# A minibinder against a bacterial acetyltransferase

An arginine on a loop marks this site on the target, a bacterial acetyltransferase. Beside it lies a helical surface of mostly hydrophobic side chains. All structures and binding outcomes here are computed, not measured.

Target sequence: MTNRFGNYVLDIELFFLWIVGYIPSHFIRKLIYLIAGIKLGRSSTFHMGARFYQPKNISIGEDTIIGDHAFIDGRARVSIGSHTDIASQLMIYNSEHDLDSLDFNAIEEPVTIGDYCFIGPRVIIMPGVKIGDGAVVAGGAVVTKDVPNGSIVGGVPAKLIGERQHKKYQYRLGRPRLFQ

Starting minibinder, 73 residues: SHREKIGEMIAKLLDRVLELNPSPMNYRLKRQLEKAHAEGNKAGMIFTLTQIGWINEEVADDVLEVIQEVLDQ

Predicted starting complex, target first:
Amino acid sequence: MTNRFGNYVLDIELFFLWIVGYIPSHFIRKLIYLIAGIKLGRSSTFHMGARFYQPKNISIGEDTIIGDHAFIDGRARVSIGSHTDIASQLMIYNSEHDLDSLDFNAIEEPVTIGDYCFIGPRVIIMPGVKIGDGAVVAGGAVVTKDVPNGSIVGGVPAKLIGERQHKKYQYRLGRPRLFQ
Amino acid sequence: SHREKIGEMIAKLLDRVLELNPSPMNYRLKRQLEKAHAEGNKAGMIFTLTQIGWINEEVADDVLEVIQEVLDQ
């Protein structure tokens, strides 16, 4: 079997999952994503229009919502925790080329997002980034470095802009998101 | 036994579904699922469970667990 044949099979799978992303039923999308190998915990879902590479390397905890039109590159492991609220158009890249390499080789580094995070719209997360529990990433940020637990970061590149009052989490149910 | 486990999961699921929404459609789906299980009709069970999960969003994750168990059979 040639590399070209293997690549065509992968392209068909990616295209199929992309089309599935536009099925309006949360249930149907989640069923197909689970069969494809994405680990999705209870009460977690991708909103419409998501795209994936290597769904079997993608793990999402419980009670996590990922907003529409996310792109998640699973060519290295991607782990997203529980109770994390992610707005529209998240982009996770875990592969980049080594500009200093003579071969221009790809570098694949895992991405981790913790529990109880809030990720604003149009955030880009670069390879190898670890976002700590309770962190907040402002909309439009490009995250190139690890984000400590409970930190608020923003900008391009993202920099510390504050700390969350995470010790004041309300145990009142039914209001997990502040920015819908 | 897997068949008995699946039967218990289905009964629990259907009780929950009808507690939340005792609609004519859900009573029809209950009969359809019970028939498919009694007949050992794996494809019929998955099709019916998919209908239940599509219609009854509040039990979607419970339905997905039953589907996975049926597929592992």

At the start, the binder's helix 4 lays A60, V63, L64 and I67 along the target's helical surface and points D61, D62 and E65 toward target K30 and R42. Binder W54, on helix 3, meets target I28. Every mutation is in the binder, and each mutant is built from and compared with the incumbent, the best design so far.

## Helix 4 opposite target F27 and R42

A60W is expected to weaken binding. The alanine's methyl group rests against target F27, and a bulky indole may not fit in its place. The mutant cannot be placed reliably on the target, so that clash is only an inference.

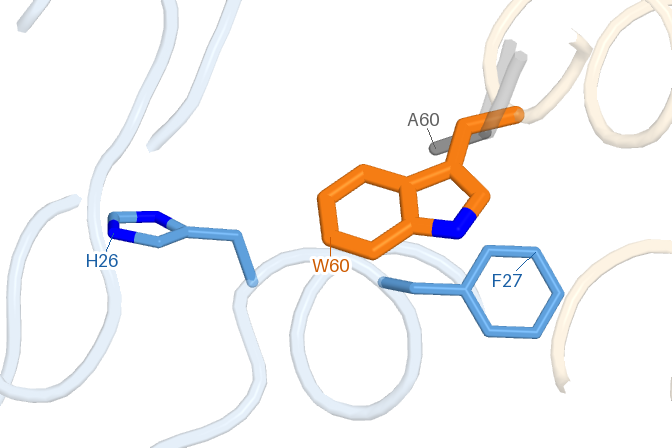
A60W beside target H26 and F27, with the old side chain in gray, the new one in orange and target residues in blue. Each close-up shows one of several predicted models, with close polar atoms joined by dashes; the text goes by what most predictions agree on, which may be fewer bonds.

The E65I variant, as modelled, probably binds less strongly. Binder E65 forms a salt bridge with target R42. The mutant's contacts are uncertain, but isoleucine has no charge to offer the arginine.

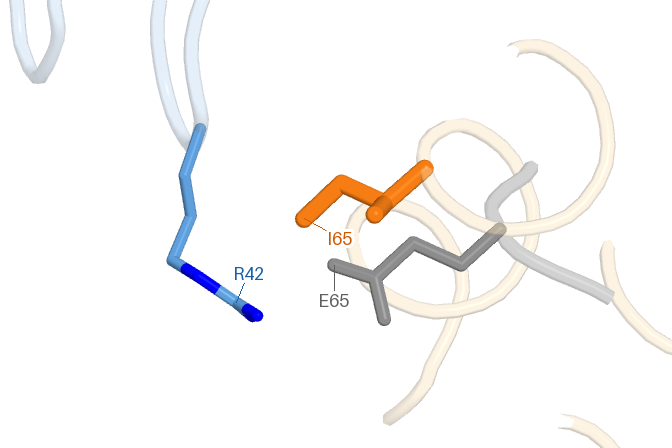
E65I next to target R42.

The computed verdict on E65L is reduced binding. Leucine also removes the salt bridge to target R42 and yields no dependable complex. Since it suits a helix better than isoleucine does, the missing charge is the likelier problem for both.

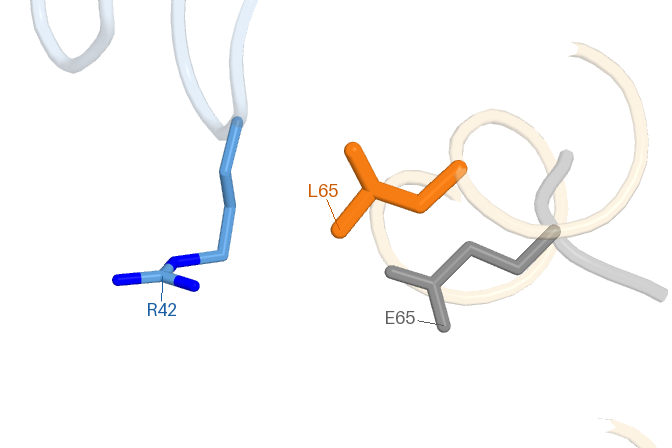
E65L with target R42.

For the A60V variant, the predicted strength of binding shrinks. How valine would sit against target F27 is unresolved. Even this modest enlargement may crowd the ring, or valine's branching near the backbone may strain helix 4.

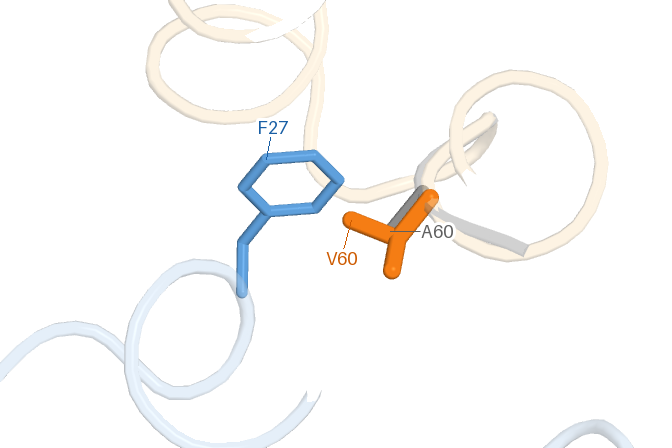
A60V laid onto the incumbent's pose, beside target F27.

The D62E mutation compromises predicted affinity for the target. Binder D62 also forms a salt bridge with target R42, and glutamate keeps the charge while adding a methylene. That suggests reach matters here, although the new geometry is uncertain. The starting design remains the incumbent.

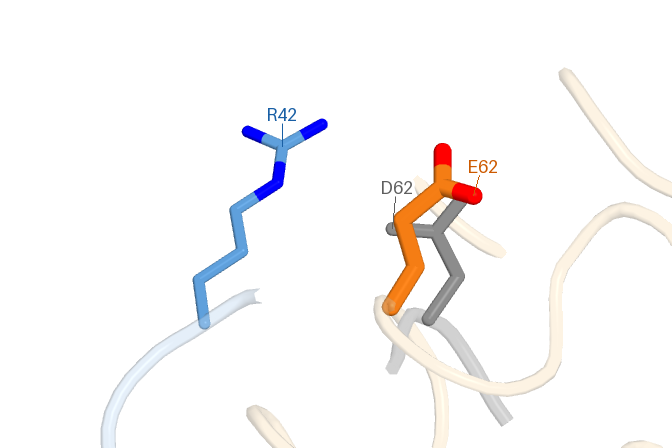
D62E near target R42.

## Along the target's helical surface

Together, I67V and Q68R are expected to improve binding. Valine keeps the isoleucine's contact with target L31, and arginine lies against target K39, whereas the glutamine has no consistent partner. Binder D61 also gains a hydrogen bond to target S43. The arginine's length plausibly extends the interface along helix 4, but neither mutation is tested alone. Both are carried forward.

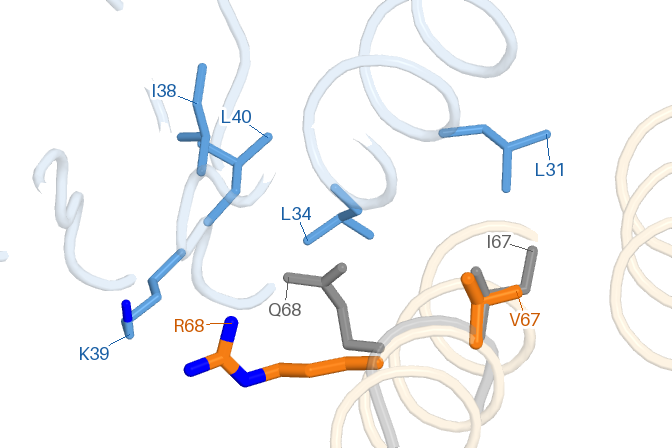
I67V and Q68R near target L31, L34, I38, K39 and L40, with the old binder laid onto the new pose.

The variant with W54Q and A60P probably binds less strongly, going by the prediction. It replaces the side chains that meet target I28 and F27, and no trustworthy arrangement emerges. Glutamine gives up a broad hydrophobic face and proline can distort a helix, so either could be responsible.

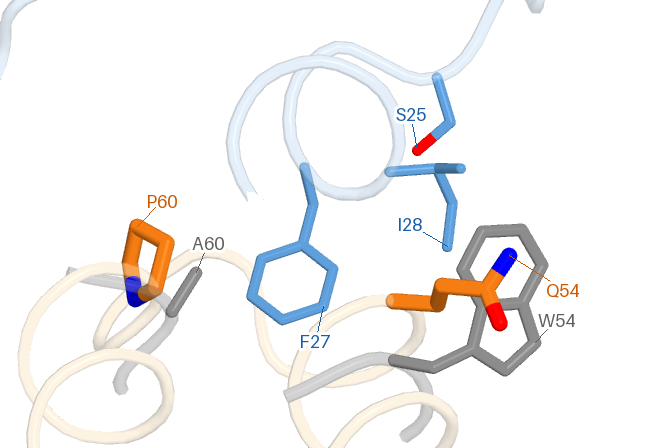
W54Q and A60P with target S25, F27 and I28.

The predicted verdict on L64A is sharply reduced binding. Binder L64 sits in the middle of the interface, among target F27, K30, L31 and L34. The mutant's placement is unclear, but a lone methyl group would presumably leave a hollow between them.

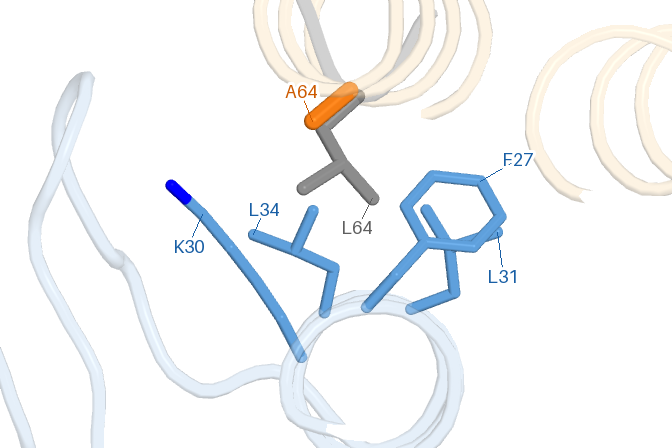
L64A among target F27, K30, L31 and L34.

For the variant combining A60F and V63M, the modelled strength of binding shrinks greatly. Both original side chains touch target F27, and their replacements give no reliable complex. Crowding around that ring would fit the other results at position 60, though the methionine's share is unknown.

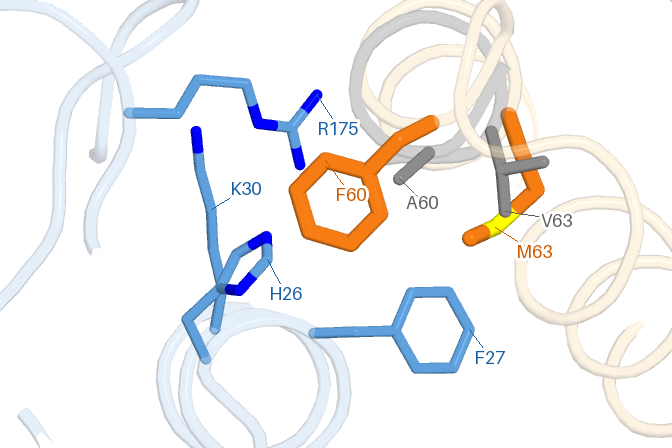
A60F and V63M with target H26, F27, K30 and R175.

The L64Y mutation compromises computed affinity for the target. Tyrosine meets target F27, K30, L31 and L34 just as leucine does, so the contacts alone do not explain the loss. A flat ring with a polar tip may fit this largely hydrophobic spot less well. The incumbent keeps L64.

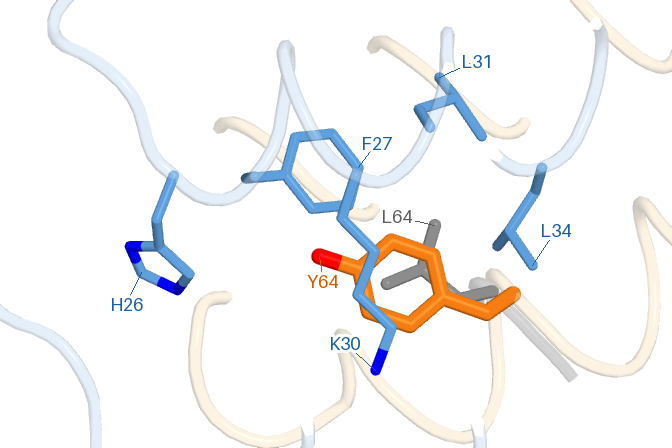
L64Y amid target H26, F27, K30, L31 and L34.

## Helix 3 and the flanks of the interface

The pair T50W and R68D is expected to weaken binding. In the incumbent, T50 on helix 3 touches target L31, and R68 lies against target K39. Tryptophan may be too large, or aspartate too short and wrongly charged to stand in for arginine. The causes cannot be separated, and the mutant's own contacts are uncertain.

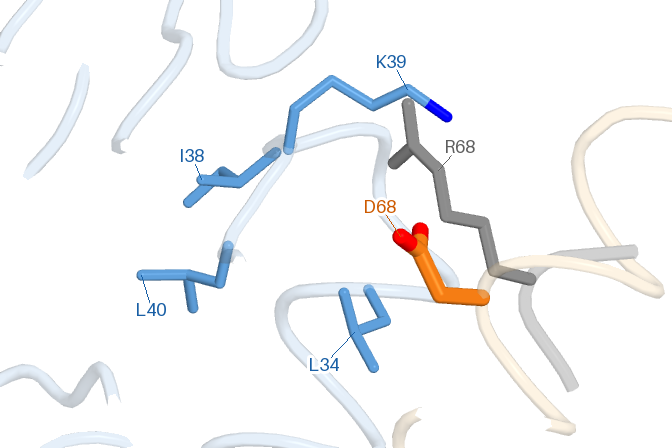
R68D near target L34, I38, K39 and L40.

The T50A variant, as computed, probably binds more strongly. Threonine presses on target L31, whereas alanine only grazes L31 and F27, and binder D61 loses its hydrogen bond to the backbone of target S43. These contacts do not account for a gain. Alanine may stabilize helix 3, or remove a hydroxyl from hydrophobic surroundings. T50A joins the incumbent.

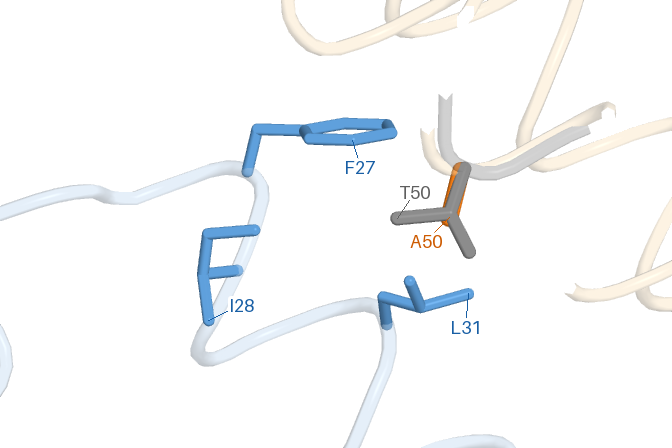
T50A beside target F27, I28 and L31.

The modelled verdict on E57L is essentially unchanged binding. Position 57 lies in a binder loop, where neither glutamate nor leucine holds a lasting contact with the target, which likely explains the indifference. E57 stays.

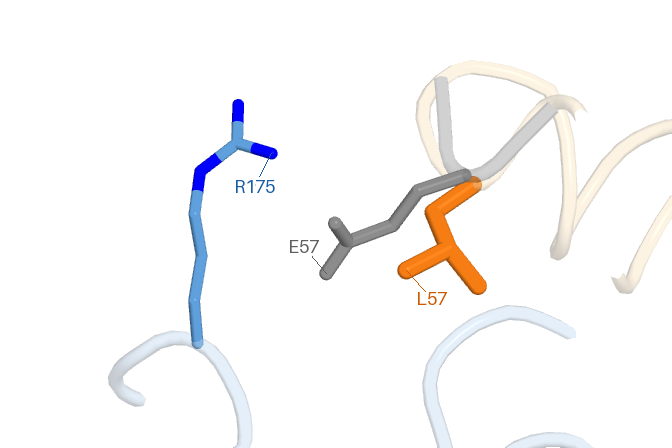
E57L with target R175.

## The target's R42 loop and neighboring helix

For the E65D variant, the predicted strength of binding grows. Aspartate keeps the salt bridge to target R42, though it gives up the packing that glutamate has against that residue in the incumbent. A shorter acid may hold its charge in place with less flexibility to lose, and it keeps what isoleucine and leucine lack. E65D is carried forward.

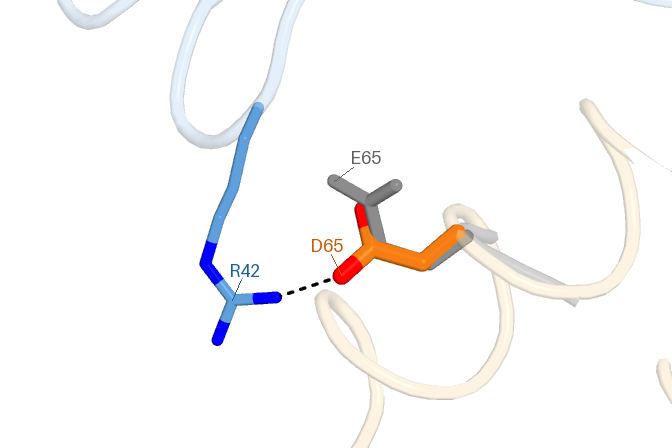
E65D beside target R42.

Combined, the A50I and L64Y mutations severely compromise predicted affinity for the target. Isoleucine makes fuller contact with target L31 than alanine does, while tyrosine keeps the leucine's neighbors and adds a hydrogen bond to the backbone of target F27. Binder W54 gains contact with target S25, and binder D61 regains its bond to the backbone of target S43.

Farther along helix 4, however, R68 and L71 both lose target L34, and R68 loses its hydrogen bond to the backbone of target L40. The added bulk may lever that end of the helix away. L64Y is already unfavorable alone in an earlier incumbent, and the part A50I plays is not isolated. Neither is kept.

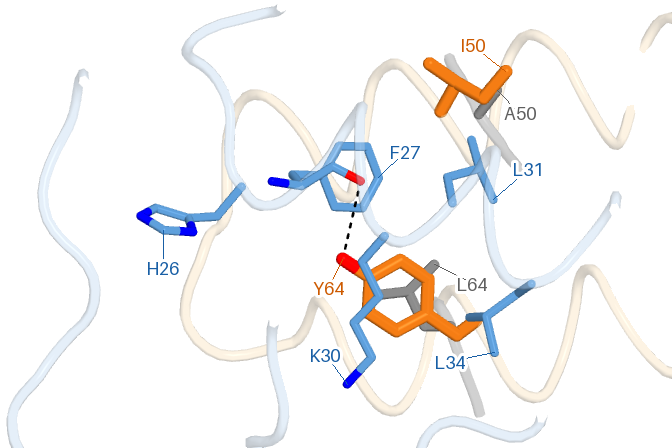
A50I and L64Y with target H26, F27, K30, L31 and L34.

D61E is expected to improve binding. Like aspartate, glutamate forms a salt bridge with target K30 and lies against target R42. It adds a backbone hydrogen bond with R42, and its bond to target S43 now goes to that residue's backbone. Binder D65 also settles against R42. The extra methylene seems to help this position span the target's helix and loop. D61E joins the incumbent.

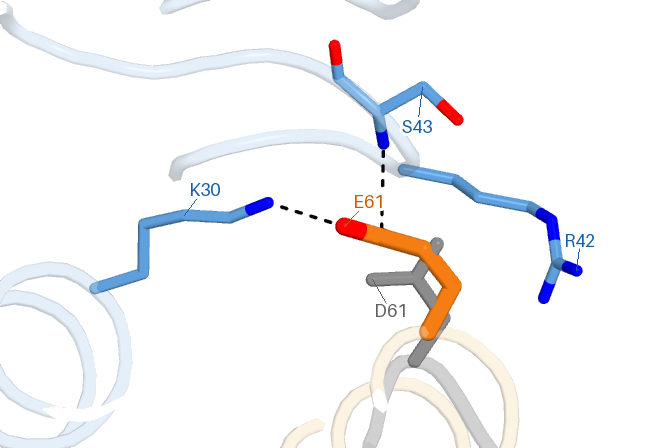
D61E among target K30, R42 and S43.

The D62R variant, by prediction, probably binds less strongly. The salt bridge from position 62 to target R42 disappears, and the new arginine finds no stable partner. Binder E61 loses its packing and backbone hydrogen bond with R42, and binder R68 stops resting on target G41. Repulsion between the new arginine and R42 may unsettle contacts along the loop. D62 stays.

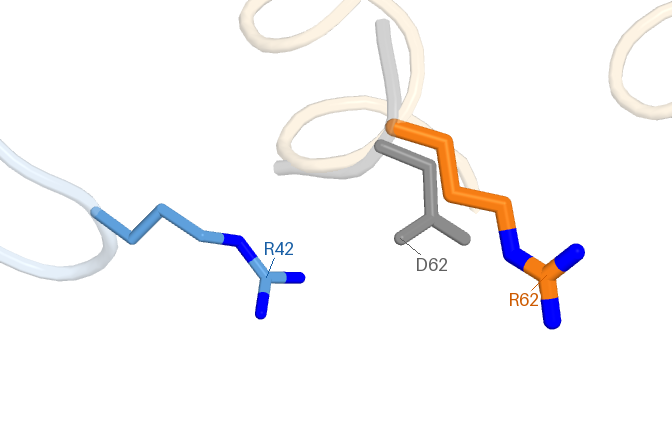
D62R near target R42.

## The whole interface

The best design of the series carries T50A, D61E, E65D, I67V and Q68R. It is predicted to bind far better than the start, and its interface is modelled with confidence.

Final minibinder: SHREKIGEMIAKLLDRVLELNPSPMNYRLKRQLEKAHAEGNKAGMIFTLAQIGWINEEVAEDVLDVVREVLDQ

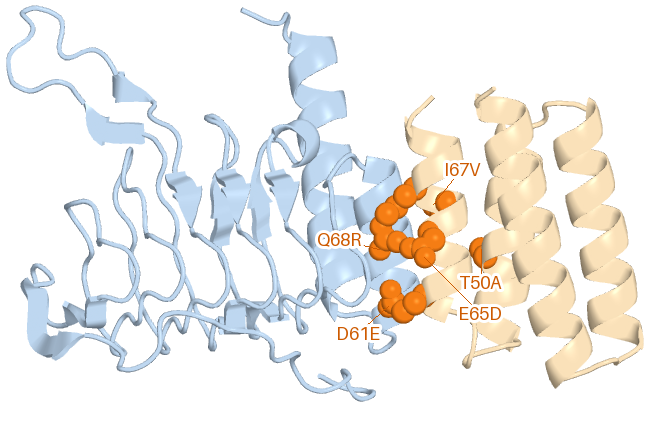
The final complex, with the target in pale blue, the binder in pale orange and side chains that differ from the start as orange spheres.

The predictions favor a closely fitted hydrophobic center, with leucine at binder position 64 among target F27, K30, L31 and L34, and alanines at 50 and 60. Around these, binder W54 covers target I28, V63 meets target F27, V67 meets target L31, and I46 and L71 reach target I35. Arginine at 68, favored together with V67, lies on target L34 and bonds to the backbone of target L40 and G41.

Facing target K30 and R42, the predictions favor acids of particular lengths: glutamate at 61 and aspartate at 62 and 65. They disfavor larger side chains at 60, alanine or tyrosine at 64, hydrophobic replacements at 65, and a longer acid or a positive charge at 62.